The target is a JAB domain-containing protein from Bacillales.

Target sequence: MVQEVEARYVIRCPEDAAKTAARFIGDDDREVFFVMCLNTKNEVVAVHRCHVGALNMSVVHPREVFKVAILNNAASIIVAHQYPSGNVTPSREDVEITQRLAETGKIIGIEVLDHVIINYKAEYTSLRERGVFLE

Starting minibinder: QEEEVSDEEVERALEELERKAEEIGVSEFDKDAVELLRLAVRRYMERGDKRGLRAAYRAVRKLLERLQ

A model of the two together, with the target as the first chain:
């Protein structure tokens, strides 16, 4: 569900996004997909857990992600994904959903700033740095 | 700054987009985009968010052009 947050988490770079997502993950060891909703100052104003449990990227649908973004007045979003294995290597499915979200965001005017794959050790991979957002 | 789109103009454009999408039987992707734009317009009008509303209007017009 959506968790409202105080506007004190400012995202300036992929590392900020990973650290902030890790704070909302806490000690949860399940597979989780997060939507972080940002205002125009790049402050996180809401966090939504879209998926918990077995990986099935077809459950993460752009329509549902952006409904959350719209209802929380997001100017932009960052998405984050945790794997129980601790592996931060993007899967093919991670790339595919990232590209679908980016495309949808361009159409509706709510930019997807990044997708970060994170683990409990604060390690991360930024799909923007990997060039996934080229299209 | 250009802030001169009325609520009525946005609503008419969105209704036109919805009619066109239904008429031509657009993809599920485009159908989802139309539904999201309807939600965004409603939300921005409720909040008095003029900048959001103008951005949504431009997105509606752009998608309309693509569907022709």
């Amino acid at each position: 569900m959506v968790q409202e947050v105080e506007a004190r988490y400012v995202i300036r770079c992929p590392e900020d996004a990973a650290k902030t997502a890790a704070r909302f993950i806490g000690d949860d060891d399940r597979e989780v997909f997060f939507v972080m909703c940002l205002n125009t100052k790049n402050e996180v104003v809401a966090v939504h857990r879209c998926h918990v449990g077995a990986l099935n990227m077809s459950v993460v649908h752009p329509r549902e992600v952006f409904k959350v973004a719209i209802l929380n007045n997001a100017a932009s979003i960052i998405v984050a994904h945790q794997y129980p294995s601790g592996n931060v290597t993007p899967s093919r499915e991670d790339v595919e959903i990232t590209q679908r979200l980016a495309e949808t965001g361009k159409i509706i005017g709510i930019e997807v700033l990044d997708h970060v794959i994170i683990n409990y050790k604060a390690e991360y991979t930024s799909l923007r740095e990997r060039g996934v957002f080229l299209e | 700054q250009e802030e001169e789109v009325s609520d009525e103009e946005v609503e008419r454009a969105l209704e036109e987009l919805e009619r066109k999408a239904e008429e031509i039987g657009v993809s599920e992707f485009d159908k989802d985009a139309v539904e999201l734009l309807r939600l965004a317009v409603r939300r921005y009008m409720e909040r008095g968010d003029k900048r959001g509303l103008r951005a949504a209007y431009r997105a509606v017009r752009k998608l309309l052009e693509r569907l022709q």

Every structure here was computed, and every verdict rests on a prediction about the interface, with no affinity measured.

## Asp32→Trp

We began in the binder's second helix with Asp32→Trp, which brought a large predicted loss. The aspartate had rested against the target's Arg63 and formed a salt bridge with it. The mutant had no reliable binding pose, probably because tryptophan removed the complementary charge and added considerable bulk.

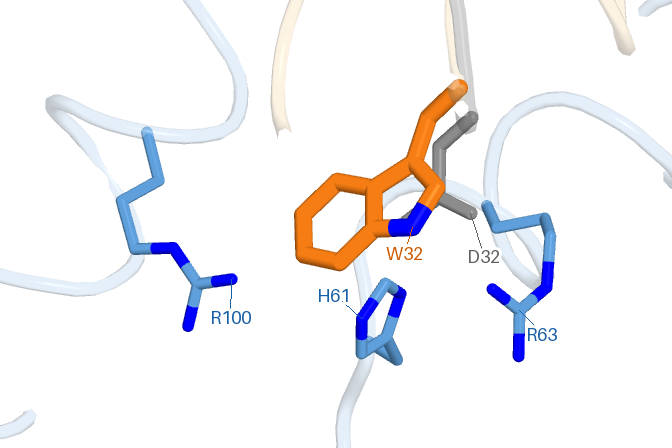
Asp32→Trp near target His61, Arg63 and Arg100, with the old side chain gray, the new one orange and target residues blue. The close-ups each come from a single predicted structure, whose polar contacts are dashed; the description keeps to bonds found in a majority of the models.

## Ala59→Ile

In the binder's third helix, Ala59→Ile underperformed badly in silico. Alanine had only grazed target Ile107, whereas isoleucine packed against both Ile107 and Ile108. However, binder Leu36 lost contact with target Lys67. The extra bulk may have nudged the binder out of position, so a new hydrophobic contact need not be an improvement.

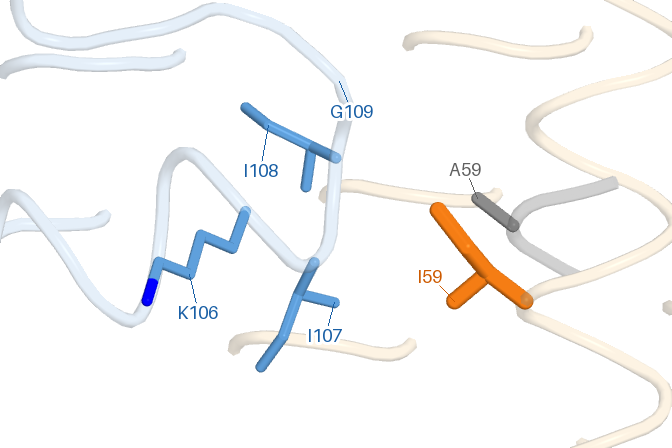
Ala59→Ile beside target Lys106, Ile107, Ile108 and Gly109.

## Leu39→Gln

Back in the second helix, Leu39→Gln was predicted to destabilize the complex severely. Leucine had lain against target Lys67 and Ile70, and with glutamine no dependable pose emerged. A polar amide was presumably a poor cover for the nonpolar surface of Ile70.

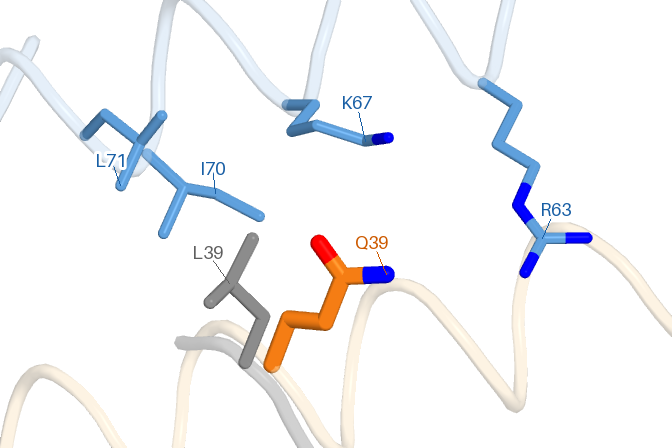
Leu39→Gln with target Arg63, Lys67, Ile70 and Leu71.

## Arg43→His

One turn further along, Arg43→His outperformed the parent in silico. Arginine had packed on target Ile70 and hydrogen-bonded to Asn73 and the backbone of Leu71. Histidine kept a bond to Asn73, bonded to the backbone of Ile70 instead, and packed against both Ile70 and Leu71. Its compact polar ring seemed well suited to this spot where a target helix gives way to a loop. This mutant became the parent.

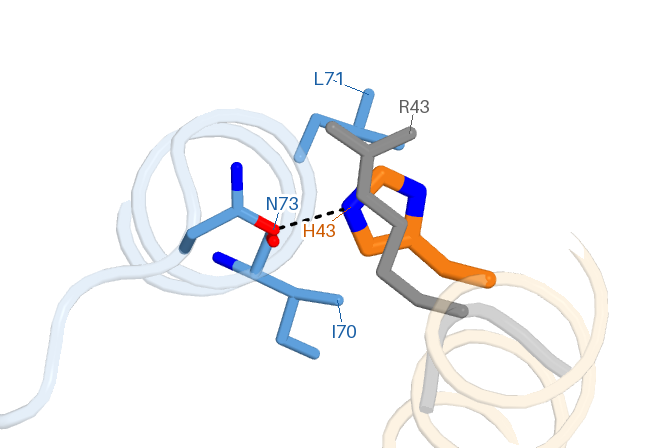
Arg43→His facing target Ile70, Leu71 and Asn73.

## Leu37→Lys

With His43 in place, the binder substitution Leu37→Lys produced a steep predicted loss. Leucine had packed against target Ile108, while the lysine mutant could not be placed with confidence. Bringing a charge to this hydrophobic contact likely carried a cost for shedding water.

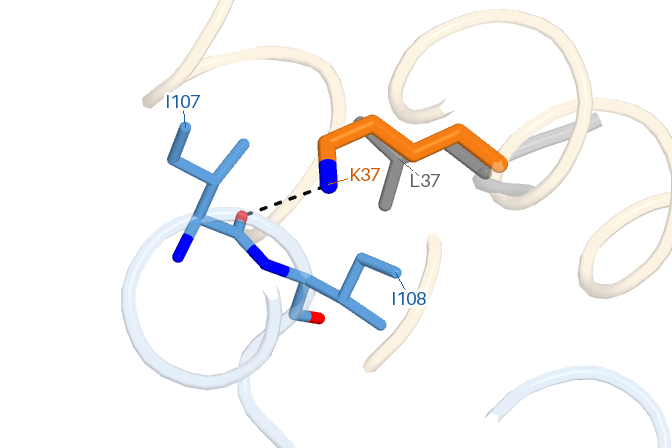
Leu37→Lys near target Ile107 and Ile108.

## Leu36→Ile

Next door, Leu36→Ile greatly underperformed the parent in silico. Leucine had reached target Arg63, Phe66, Lys67, Ile70 and Ile108, but its isomer missed Lys67 and Ile70. Binder Glu35 gained packing and a salt bridge with Arg63, while binder Asp32 stopped packing there. Isoleucine branches closer to the backbone, and that shape apparently could not fill the same space.

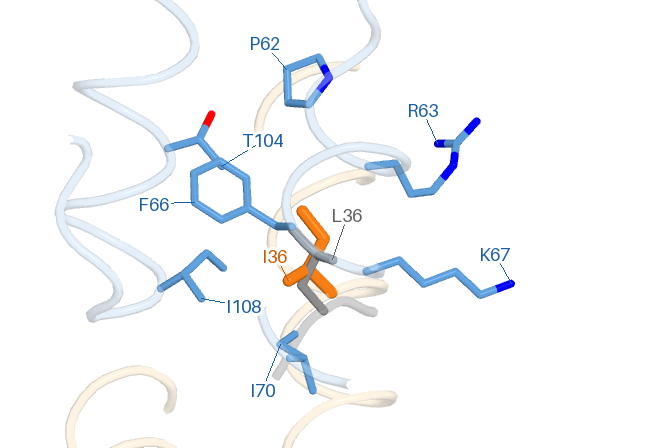
Leu36→Ile among target Pro62, Arg63, Phe66, Lys67, Ile70, Thr104 and Ile108.

## Ala33→Asp

The binder's Ala33→Asp gave a clear predicted loss. Alanine had sat at the fringe of target Ile107 and Ile108, and aspartate pressed against Ile107. Binder Phe29 then left target Glu103, Thr104 and Ile107 for Arg100. A carboxylate beside hydrophobic side chains may have unsettled this end of the interface.

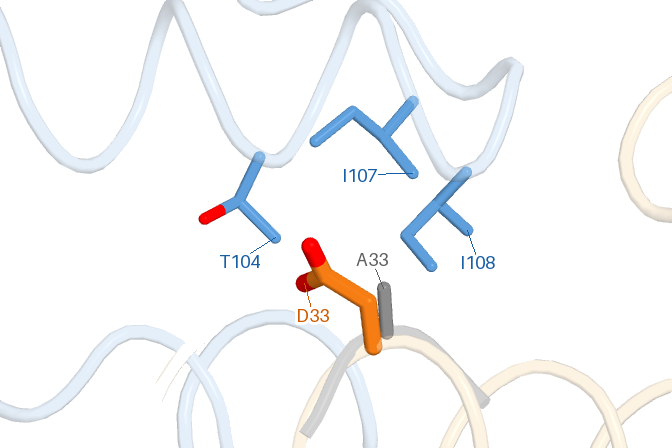
Ala33→Asp beside target Thr104, Ile107 and Ile108.

## Tyr44→Val

A large predicted loss followed Tyr44→Val in the binder's second helix. Tyrosine had only brushed target Ile70, Asn73, Ala74 and Ile110, yet the valine mutant had no convincing pose. Such light contacts did not readily explain the effect, though the ring may have sheltered the interface's edge or supported the binder's fold.

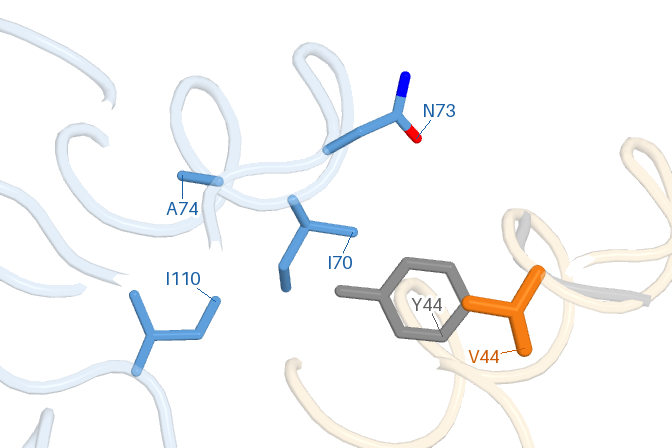
Tyr44→Val, laid onto the parent's pose, with target Ile70, Asn73, Ala74 and Ile110.

## Leu37→Phe

Leu37→Phe was predicted to destabilize the complex substantially. Phenylalanine kept leucine's contact with target Ile108 and added Ile107, but binder Ala59 came away from Ile108, and binder Asp32 no longer packed on target Arg63. The larger ring probably crowded its neighbors, suggesting that size mattered here along with hydrophobicity.

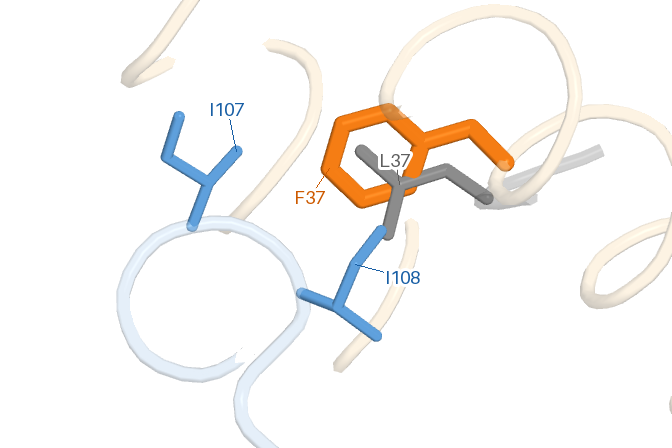
Leu37→Phe against target Ile107 and Ile108.

## His43→Leu

Returning to binder position 43, His43→Leu underperformed by a wide margin in silico. Leucine preserved the packing on target Ile70 and Leu71 but could not make histidine's hydrogen bonds to Asn73 and the Ile70 backbone. Binder Arg47 picked up a bond to the Leu71 backbone, evidently too little to compensate. Since arginine and histidine both bonded to Asn73, the position appeared to need a polar group.

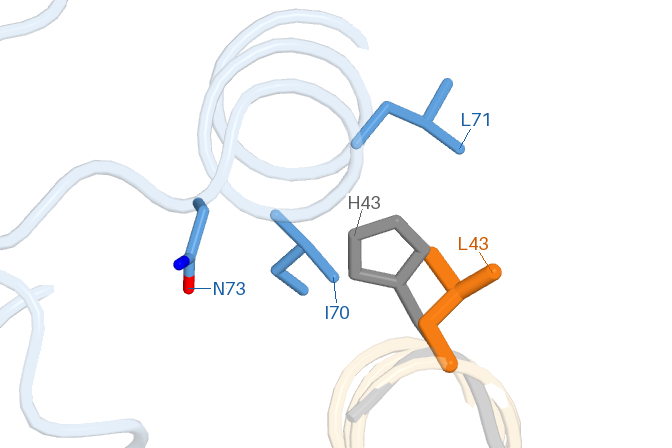
His43→Leu facing target Ile70, Leu71 and Asn73.

## Leu36→Ala

Trimming the binder with Leu36→Ala caused a major predicted loss, and no trustworthy pose remained. A lone methyl group could hardly span target Phe66, Ile70 and Ile108 as leucine had, so it likely left a hollow in the middle of the interface.

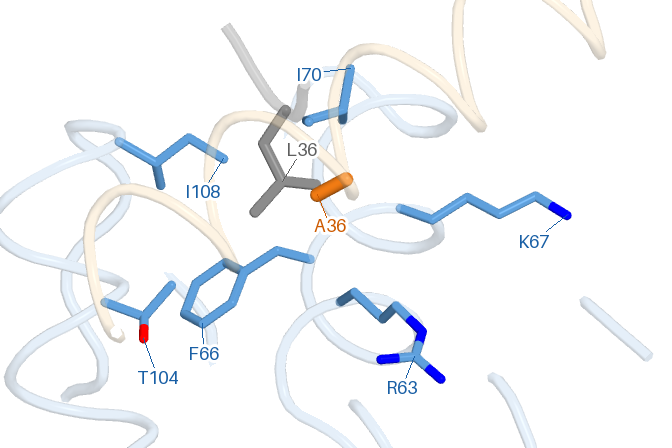
Leu36→Ala among target Arg63, Phe66, Lys67, Ile70, Thr104 and Ile108.

## Leu37→Pro

The Leu37→Pro mutant heavily underperformed in silico. Proline still touched target Ile108, and new contacts even appeared: binder Asp32 hydrogen-bonded to target His61, binder Glu35 paired with target Arg63, and binder Arg66 packed on target Ile107. These did not account for the loss. Proline lacks the backbone hydrogen that a helix needs, so it may have strained the main binding helix.

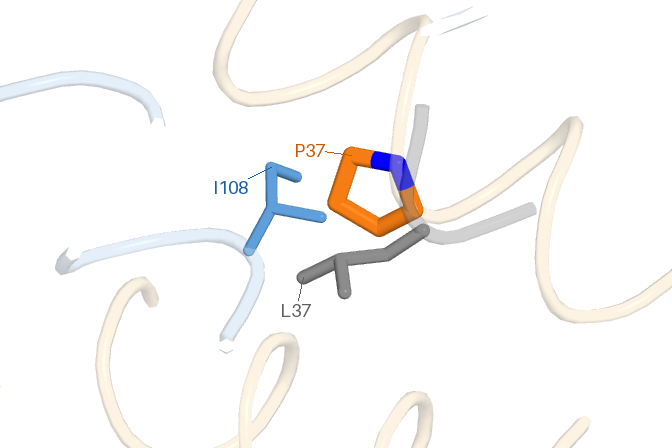
Leu37→Pro beside target Ile108.

## Leu36→Glu

Leu36→Glu was predicted to be strongly destabilizing, and the binder's placement became uncertain. Target Arg63 and Lys67 might look like partners for an acid, but leucine had also contacted Phe66, Ile70 and Ile108. Burying a charge among those residues probably cost more than any pairing could repay.

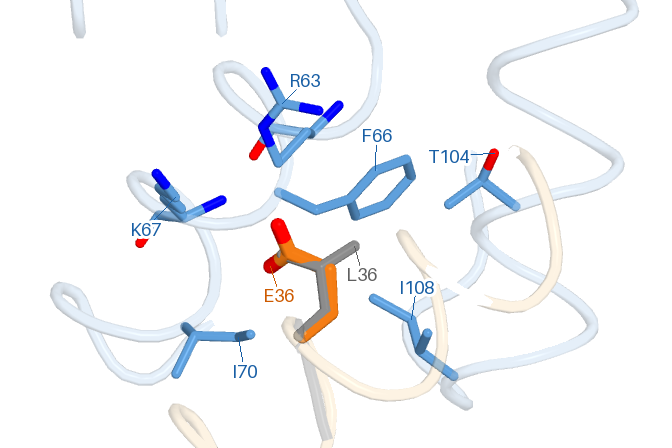
Leu36→Glu, laid onto the parent's pose, with target Arg63, Phe66, Lys67, Ile70, Thr104 and Ile108.

## Leu36→Phe

At the same binder position, Leu36→Phe led to a large predicted loss, with no credible pose. Phenylalanine retained the hydrophobic character, but its broad, rigid ring presumably did not fit where leucine had nestled among target Phe66, Ile70 and Ile108.

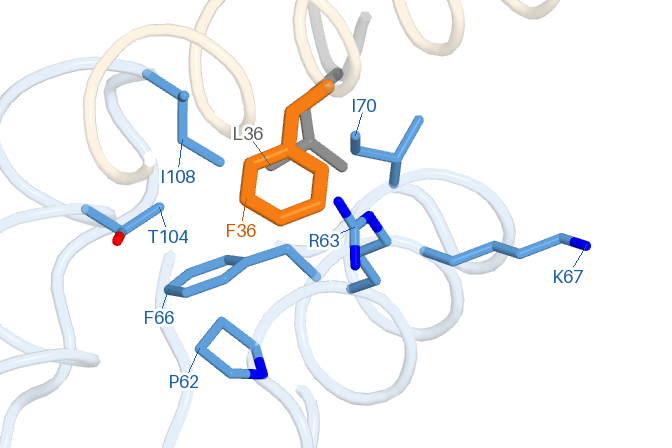
Leu36→Phe among target Pro62, Arg63, Phe66, Lys67, Ile70, Thr104 and Ile108.

## Leu36→Asp

With Leu36→Asp, the binder drastically underperformed in silico and lacked a well-defined pose. Aspartate branches at the same carbon as leucine but ends in charged oxygens. A similar outline was apparently of little use without a nonpolar surface to offer target Phe66, Ile70 and Ile108.

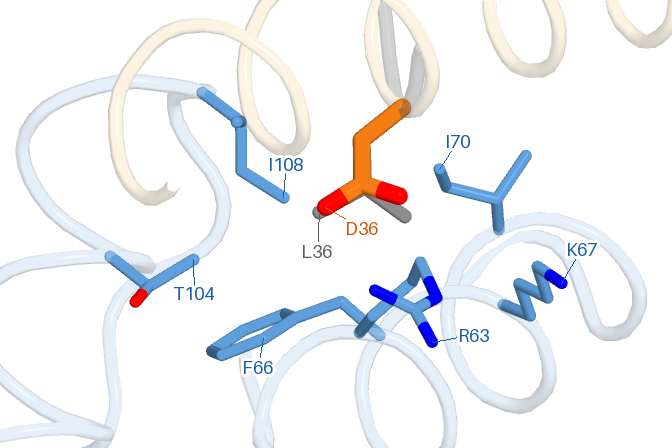
Leu36→Asp, laid onto the parent's pose, with target Arg63, Phe66, Lys67, Ile70, Thr104 and Ile108.

## Leu36→Val

Leu36→Val carried a heavy predicted loss. Like isoleucine, valine kept target Arg63, Phe66 and Ile108 but missed Lys67 and Ile70, and binder Glu35 again engaged Arg63. Binder Phe29 also lost target Ile107, and binder Leu39 lost Ile70. Together, the substitutions at position 36 suggested a site selective for both leucine's shape and its hydrophobicity.

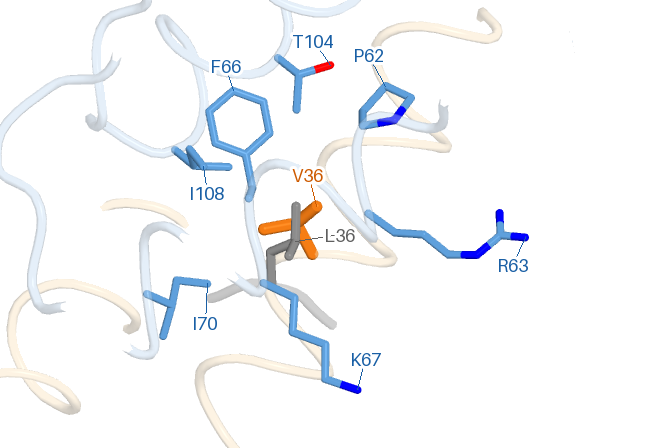
Leu36→Val among target Pro62, Arg63, Phe66, Lys67, Ile70, Thr104 and Ile108.

## Leu39→Val

The binder substitution Leu39→Val was roughly neutral in silico. Valine gave up target Lys67 but stayed against Ile70. Set beside the glutamine result, this implied that a nonpolar contact with Ile70 mattered more than side-chain length. The parent kept its leucine.

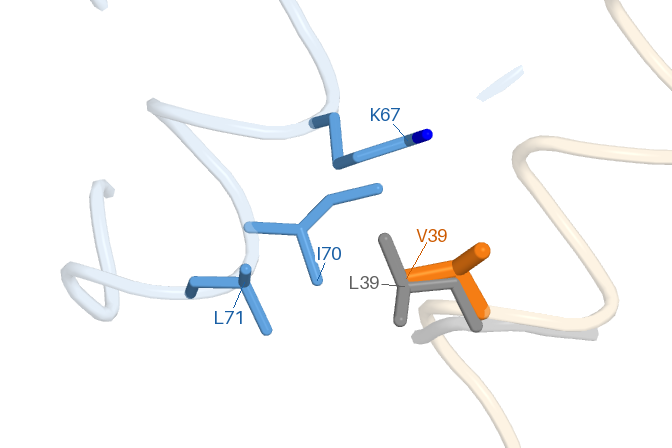
Leu39→Val with target Lys67, Ile70 and Leu71.

## Tyr44→Leu

For Tyr44→Leu, the predicted loss was large. Tyrosine's glancing contacts with target Ile70, Asn73, Ala74 and Ile110 disappeared, and leucine found no consistent partner on the target. Neither aliphatic replacement had sufficed, which hinted that tyrosine's reach, ring or hydroxyl mattered, although the contacts could not say which.

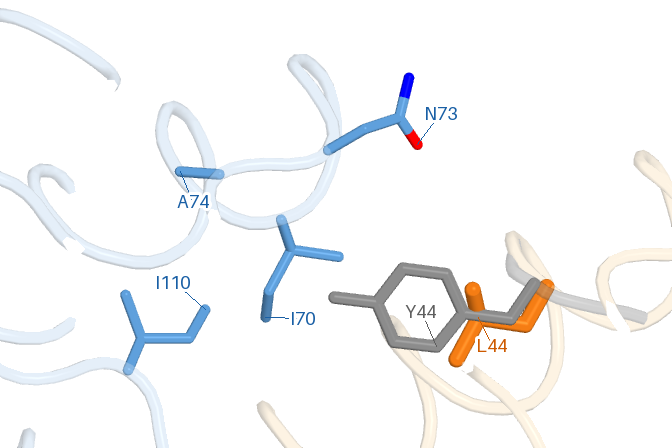
Tyr44→Leu near target Ile70, Asn73, Ala74 and Ile110.

## Phe29→Ile

Near the start of the binder's second helix, Phe29→Ile was predicted to stabilize the complex. Phenylalanine had packed on target Glu103, Thr104 and Ile107, whereas isoleucine touched only Glu103. Binder Ala33 now packed on Ile107 and binder Glu35 formed a salt bridge with target Arg63, though binder Leu36 lost target Lys67. The smaller side chain may have let the helix settle differently, but those last two changes had also occurred in poorer mutants, so the explanation remained tentative. The substitution was kept.

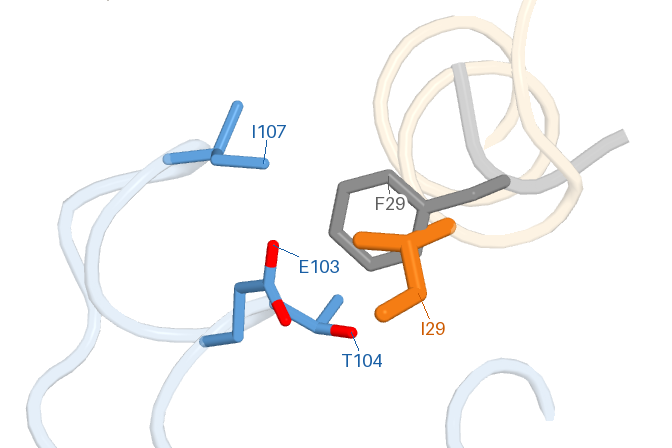
Phe29→Ile beside target Glu103, Thr104 and Ile107.

## What the predictions favored

The best design combined Arg43→His and Phe29→Ile. It far outperformed the starting minibinder in silico, and its interface was modelled with confidence.

Final sequence: QEEEVSDEEVERALEELERKAEEIGVSEIDKDAVELLRLAVRHYMERGDKRGLRAAYRAVRKLLERLQ

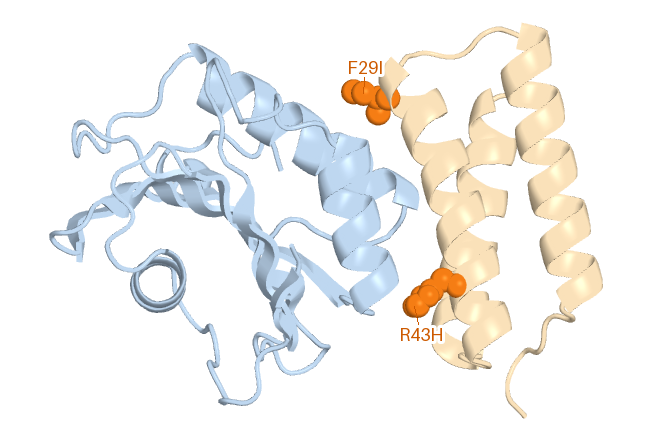
The final complex, with the target pale blue, the binder pale orange and the side chains that differ from the start as orange spheres.

The predictions favored a binder helix presenting closely fitted nonpolar side chains to target Phe66, Ile70, Ile107 and Ile108. Binder Leu36 was central, and no replacement tried came close. Leu37 suited target Ile108, while position 39 accepted leucine or valine against target Ile70. Alanine was preferred at binder positions 33 and 59, isoleucine over phenylalanine at 29, and tyrosine at 44 despite its light contacts.

Around that core, the models favored polar partners. At one end, binder Asp32 and Glu35 paired with target Arg63, and binder Glu28 with target Arg100, although only Asp32 was tested by substitution. At the other, binder His43 combined packing with hydrogen bonds to the target's Ile70 backbone and Asn73, which binder Arg47 also bonded.

The predictions argued against charged or polar groups on the hydrophobic patch, extra bulk at binder positions 32, 36, 37 and 59, proline within the binding helix, and a purely nonpolar residue at 43. They favored a side chain that fitted its place over one that simply touched more of the target.